Design review: a minibinder against a bacterial DUF3237 family protein

Target sequence: MALPWPHVAAEQEFPAGNRVLLVLPPEFQPLSGGTKYTVRAGGLGALCTVEGAGYFGARILLPSGSHIHGIEAAFDDNSEHGFGVVALYRSGEGTRDLLGLTPMSLARPLRDVVAFRLADPEIVREGFQYWLQVTLTAPEVCLRFVRVVYRSG

Starting binder: DIVEEFKKVKDDKEIVDFLNRLGEYVFKVIDKNKTKEAFEELIKLIKELKKLLKKKKNPKPRDSSFLEFYIEIVENYKKEL

Co-folded model of the target and the binder:
């Protein structure tokens, strides 16, 4: 192993004064044309596959200099076998960098929220695209929303 | 020693916590140690954990699927090197 095994991360609240960019199910697009999925925009929003697994992306539009502190993702996870996760990516200059990945969702109905926090906030850089990838591995796992937690630069 | 630590993990919650901690490690390797050798070693580690998971008293299919997901992520990054 080239890198040290991390200690168990303490649960920490996001810093005070943070803002939230809400990213809803209709803002996500499938990453392949063959994905069968549904989207509900009203009420309790839901992005769900119809069969099998699905991978979806949504762009994050924040001003350059904004500080991304992390994300929170809410799933409606009714599966004993499947899960959902959300990844934050930065793309540009021929690279795609993974900035963070939520824990897997748990098999809990409604309000199952998972999150990751960046110890060093990502400062939004001009010339890069920031985006979310959602993985849903089973139809019983739906994304309700993502919150991008950030501060203005 | 990651493998030896996992051998001591017994209940379902501890397994989930360990697997999520593994995700943080995967993230660090992908971010900080972008070599074919490091990614291959990481994949070997994850595959070993998957074998150990199958030997647990009550292995959950979700946990095995999560390990497969990590392997897929690392494999995709390795292909881009």

The starting design was an 81-residue helical minibinder against a bacterial DUF3237 family protein. Nothing here was made or tested, and all structures and binding effects are predictions.

Binder helices 1 and 2 gathered around W5 in the target's N-terminal loop, and helix 2 also reached target L98, P103 and M104. From helix 4, F66 and F69 lay against target F83 and V85, while R62 formed a salt bridge with target D77. This design was the current lead going into the first round.

Round 1. The variant F18W+K32E+F69P was predicted to lower affinity, and no reliable bound arrangement emerged. Binder F18 had rested on target W5, K32 on target L3, and F69 on target F83, V85 and T135. Proline lacks the backbone NH a helix needs, making F69P a plausible cause, but the swaps were not separated.

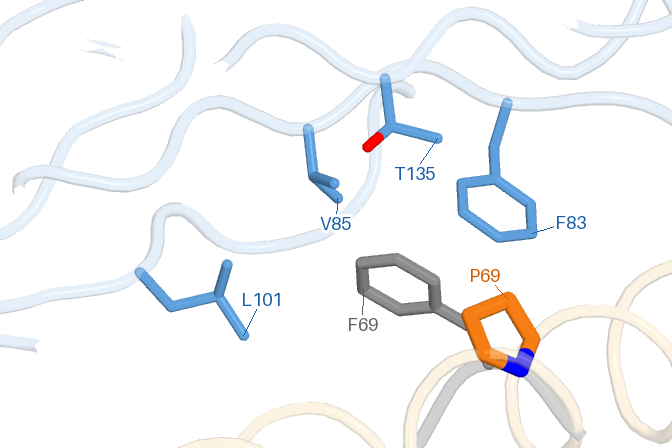
F69P near target F83, V85, L101 and T135, overlaid on the earlier pose, with the old side chain gray, the new one orange and target residues blue. Here and below, any dashes link polar atoms that lie close in one sampled model; the text follows the consensus of the predictions, so the two can differ.

Round 2. As a variant of the current lead, E72M was modelled as an equally effective binder. The glutamate on helix 4 had only grazed target Y55, and methionine found no lasting partner, so its hydrophobic side chain apparently went unused.

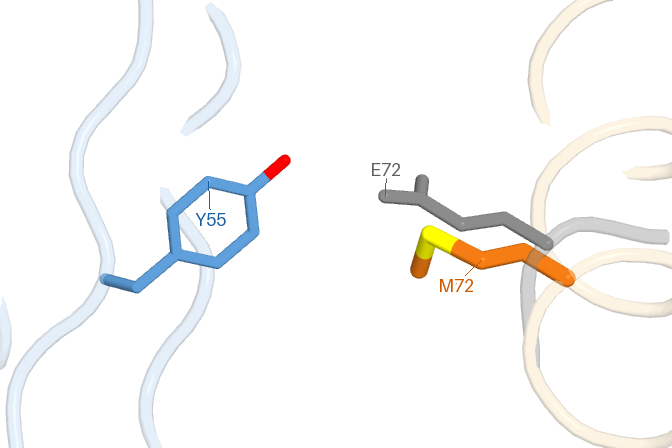
E72M beside target Y55.

Round 3. Given F66L, the binder was expected to bind no differently. Leucine kept the ring's contacts with target F83 and M104 but no longer reached V85. A smaller hydrophobic side chain seemed sufficient at this spot on helix 4.

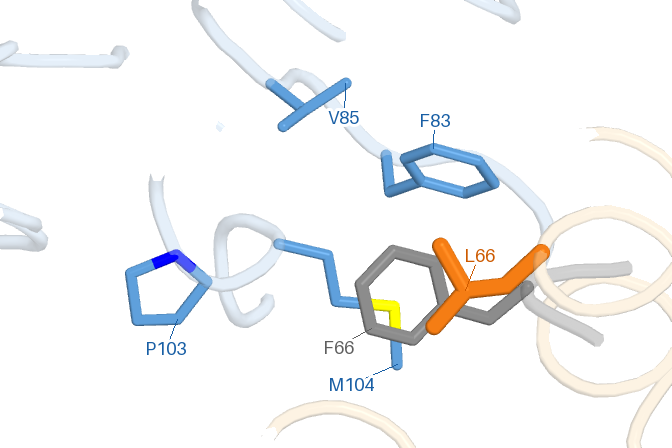
F66L with target F83, V85, P103 and M104.

Round 4. The swap K28L left the predicted hold neither tighter nor looser. The lysine on helix 2 had skimmed target L3 and P6, whereas leucine settled against L3. Binder R62 meanwhile lost contact with target M104, possibly offsetting any gain.

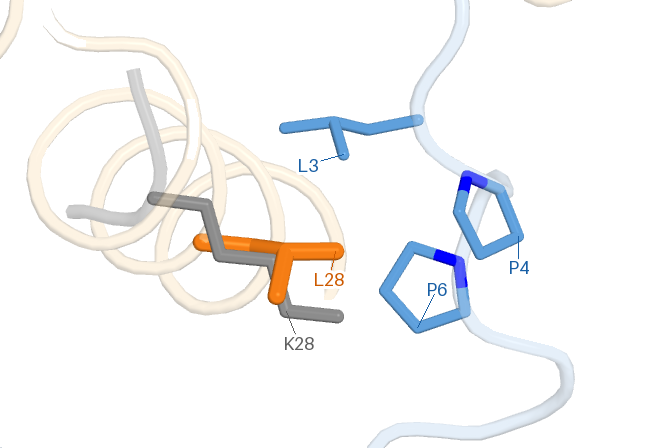
K28L with target L3, P4 and P6.

Round 5. With E5A, the complex was computed to be about as stable as before. Alanine gave up the hydrogen bond from helix 1 to target W5, and binder R21 stopped packing on target P6. The bond was probably worth little, as is common where water can take a partner's place.

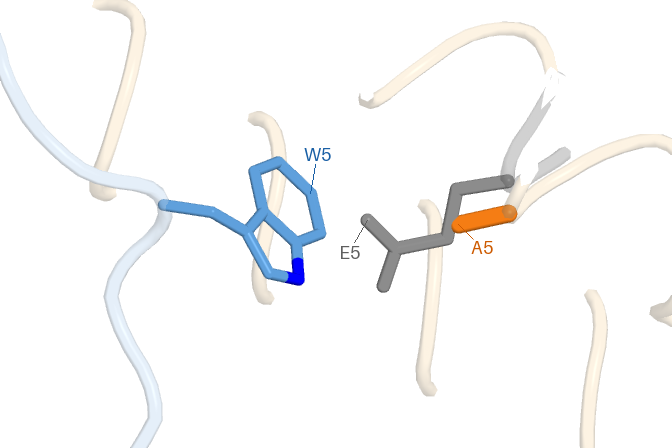
E5A beside target W5.

Round 6. The variant E24I+K51E+I73L was predicted to enhance affinity and became the current lead. On helix 2, E24 had hovered near target P6, H7 and A9, while isoleucine packed against P6 and L101. On helix 4, I73 had brushed target L101, while leucine lay against Y55. Position 51 on helix 3 stayed clear of the target. Binder L19 also gained target M104, though binder E80 lost its salt bridge to target R96. Better nonpolar packing could explain the gain, but no swap was tested alone.

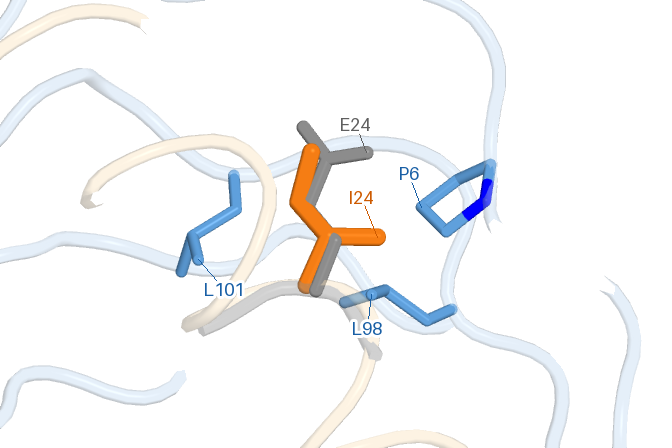
E24I with target P6, L98 and L101, the old binder overlaid on the new pose.

Round 7. R21K was modelled as binding about as well as the current lead. The arginine on helix 2 had packed along target W5, P6 and V8 and hydrogen-bonded to the P6 backbone. Lysine lost that bond but kept the packing and added H7, suggesting that a long, flexible stalk mattered more than the particular tip.

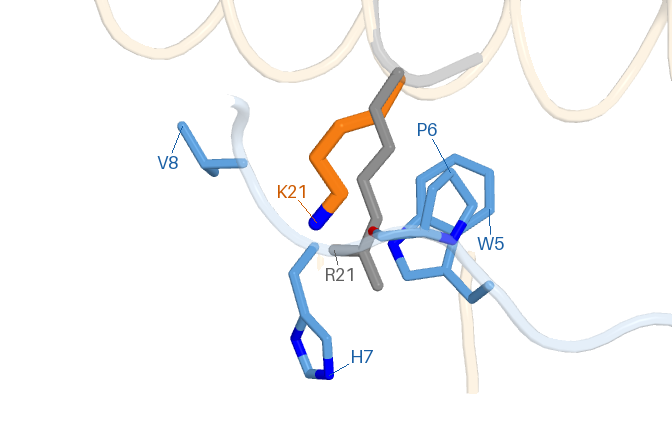
R21K with target W5, P6, H7 and V8.

Round 8. Given R62E, the binder was expected to bind far worse, and it had no dependable pose. Besides pairing with target D77, R62 had hydrogen-bonded to the backbone of target S79, E80 and G82 and packed against M104, L106 and A107. Glutamate's side chain cannot donate those hydrogen bonds and would probably be repelled by D77.

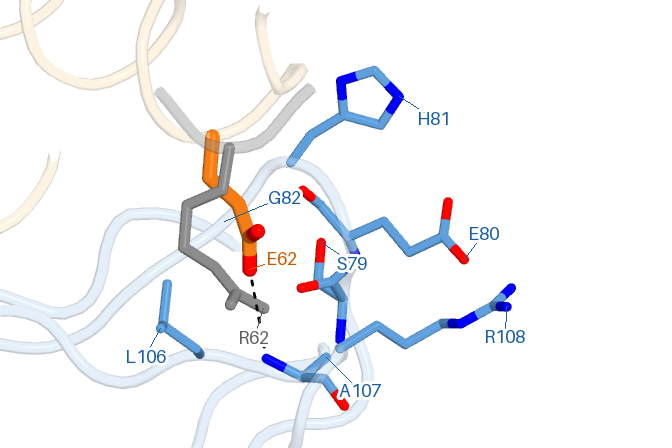
R62E with target S79, E80, H81, G82, L106, A107 and R108.

Round 9. The swap V9A tightened the predicted hold and was carried forward. Neither valine nor alanine at this binder loop position touched the target steadily, so the contacts did not explain the gain.

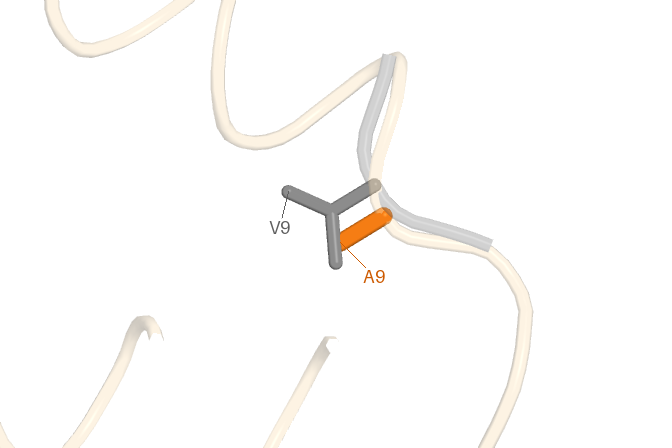
V9A, with no target residue close enough to draw.

Round 10. With N33L, the complex was computed to be more stable, and this variant became the current lead. The loop asparagine had just reached target A2, and leucine made no persistent contact. Elsewhere, binder F27 gained target A87 and L101, and binder Y77 hydrogen-bonded to target R96, while some contacts lapsed, including a hydrogen bond from binder D31 to target Y89. The benefit may have come indirectly, from reseating helix 2.

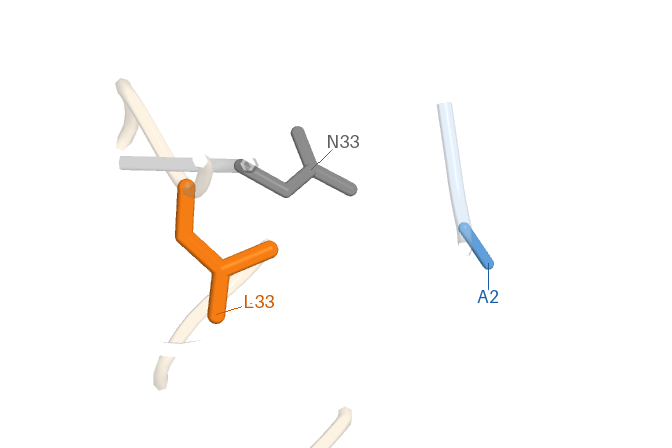
N33L beside target A2.

Round 11. The variant N20Q was predicted to lower affinity sharply. Like asparagine, glutamine packed on target P103 and hydrogen-bonded to the M104 backbone, and it added packing on M104. However, binder L19 lost target M104, F27 lost target A87, and R62 traded its backbone bond with target E80 for one with S105. The extra methylene may have nudged helix 2 out of a close fit.

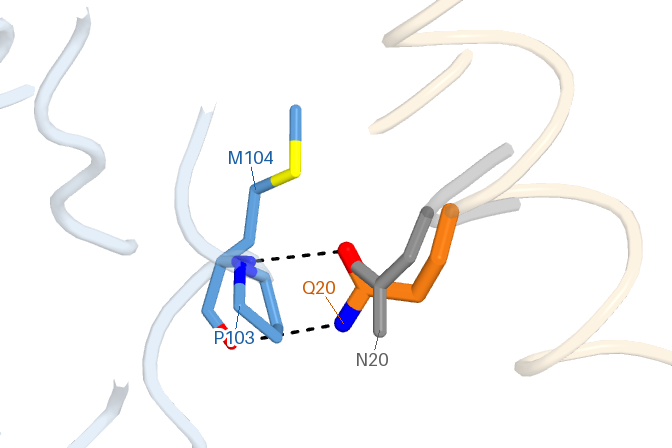
N20Q with target P103 and M104.

Round 12. Against the current lead, F27Q+K28L+R62K was modelled as a far weaker binder. F27 had covered target A87, L98 and L101, whereas glutamine lay along L98, L99 and G100, hydrogen-bonding to backbone. Position 28 lost target L98 and only skirted L3. K62 kept the salt bridge to target D77 and the bonds to S79 and G82, but lost the one to E80. Binder D31 also came close to the like-charged target D97. Lost hydrophobic cover and this repulsion could both have contributed.

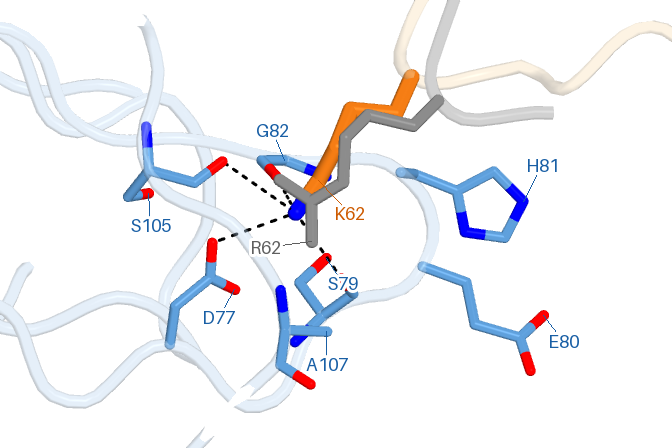
R62K with target D77, S79, E80, H81, G82, S105 and A107.

Round 13. Given E41K, the binder was expected to bind much as before. This helix 3 position had no stable target contact with either charge, which probably explained the tolerance. Binder Y70 lost target F83 at no evident cost.

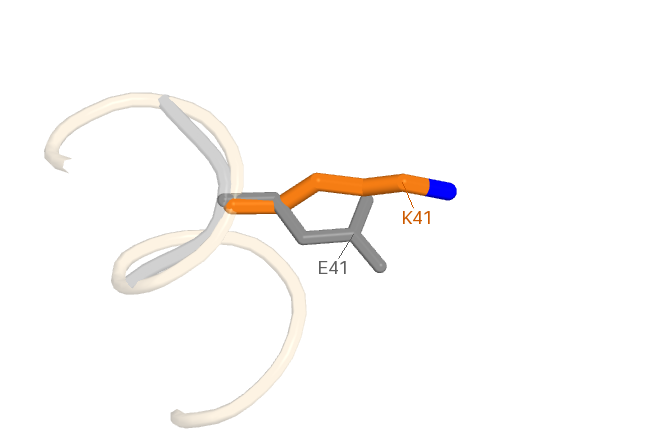
E41K, with no target residue within drawing range.

Round 14. The swap F27Q alone loosened the predicted hold. Glutamine again hydrogen-bonded to the backbone of target L98 and L99 but left A87 and L101, and binder I24 lost L101 too. Polar bonds apparently could not replace the ring on this nonpolar patch. The drop was smaller than in round 12, suggesting that K28L, R62K or both had added to that loss.

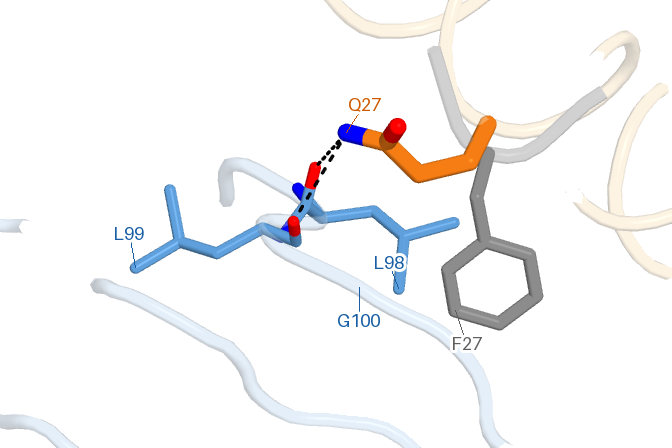
F27Q with target L98, L99 and G100, the old binder overlaid on the new pose.

Round 15. With A38S, the computed stability of the complex was essentially unchanged. Alanine on helix 3 had been out of contact, and serine only brushed target M1, presumably too lightly to matter.

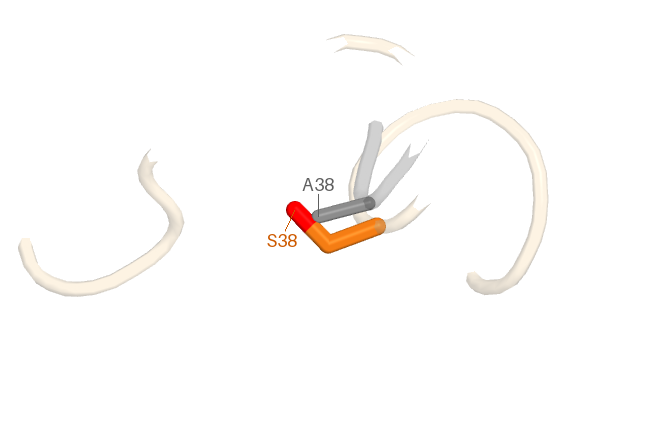
A38S, with no target residue near enough to show.

Round 16. The variant Y25F was predicted to preserve affinity. Phenylalanine kept the tyrosine's packing on target L3, W5 and P6 and added P4. The ring appeared to do the work here, with the hydroxyl dispensable.

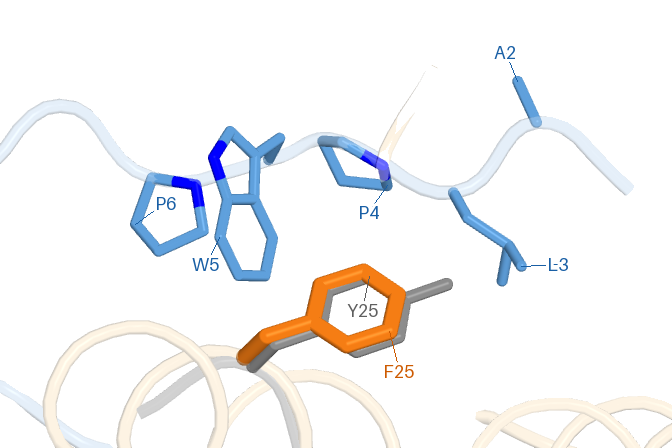
Y25F with target A2, L3, P4, W5 and P6.

Round 17. Y25S+F27A+F66H was modelled as a much weaker binder than the current lead, and its pose shifted. S25 kept target W5 and hydrogen-bonded to the P4 backbone but lost L3 and P6. A27 retained only target L98, and H66 kept target M104 but lost F83. Shrinking or polarizing these aromatic side chains together probably stripped too much nonpolar packing, though their individual shares were unknown.

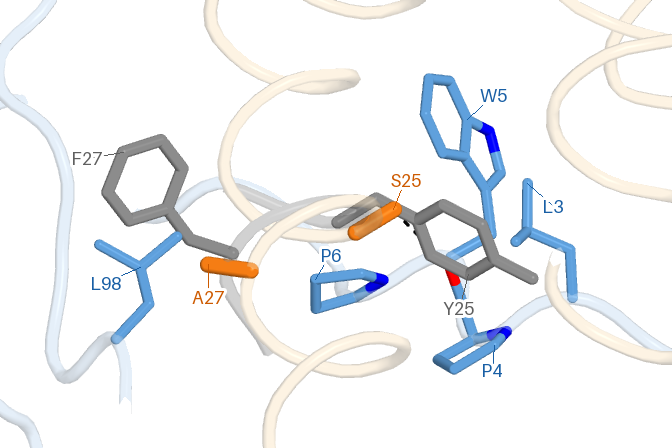
Y25S and F27A with target L3, P4, W5, P6 and L98, the old binder overlaid on the new pose.

Round 18. Given E5S+R21F+F66Y, the binder was expected to bind far worse. S5 touched target W5 without the glutamate's hydrogen bond. F21 packed on target W5 and P6 but lost V8 and the P6 backbone bond, while Y66 kept target F83 and M104. Binder I2 and L22 came off target W5, and I24 off P6. Since E5A and R21K had each shed their hydrogen bond harmlessly, a rigid ring at 21 disturbing the W5 cluster was a plausible cause, though the other swaps could not be excluded.

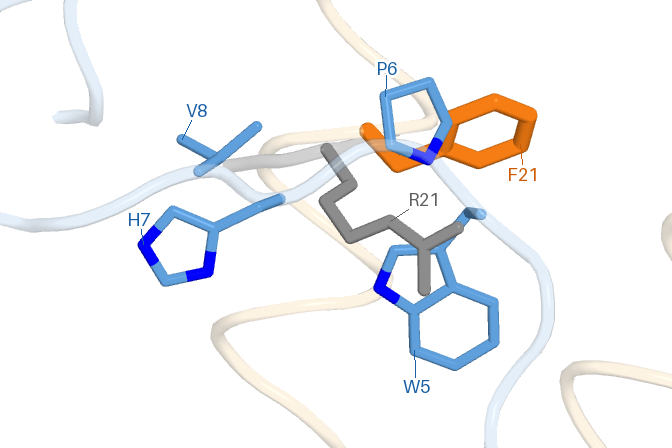
R21F with target W5, P6, H7 and V8.

The best design overall came from round 10 and carried V9A+E24I+N33L+K51E+I73L. It was predicted to bind far better than the start, with a confidently modelled interface.

Final binder: DIVEEFKKAKDDKEIVDFLNRLGIYVFKVIDKLKTKEAFEELIKLIKELKELLKKKKNPKPRDSSFLEFYIELVENYKKEL

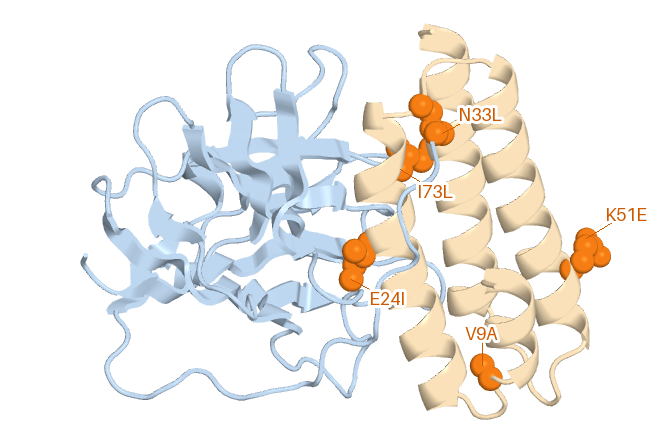
The final complex, with the target pale blue, the binder pale orange and side chains that differ from the start as orange spheres.

For this target, the predictions favored arginine at binder position 62, facing target D77 and the backbone of the S79 to G82 loop, and a short asparagine at 20 against the target M104 backbone. They favored phenylalanine at 27 over target A87, L98 and L101. Around target W5 and P6, they favored a ring at 25 and arginine or lysine at 21, alongside binder I2, F18 and L22. Phenylalanine or leucine suited 66 against target F83, with binder F69 beside it. Binder I24 and L73 added hydrophobic contact but were supported only as part of a combined change, while A9 and L33 helped without steady target contact.

The predictions argued against an acid at 62, a longer amide at 20 and glutamine at 27. Proline at 69, small residues at 25 and 27, and a ring at 21 remained suspect from combined swaps only. Single swaps at binder positions 5, 28, 38, 41 and 72 offered no predicted gain.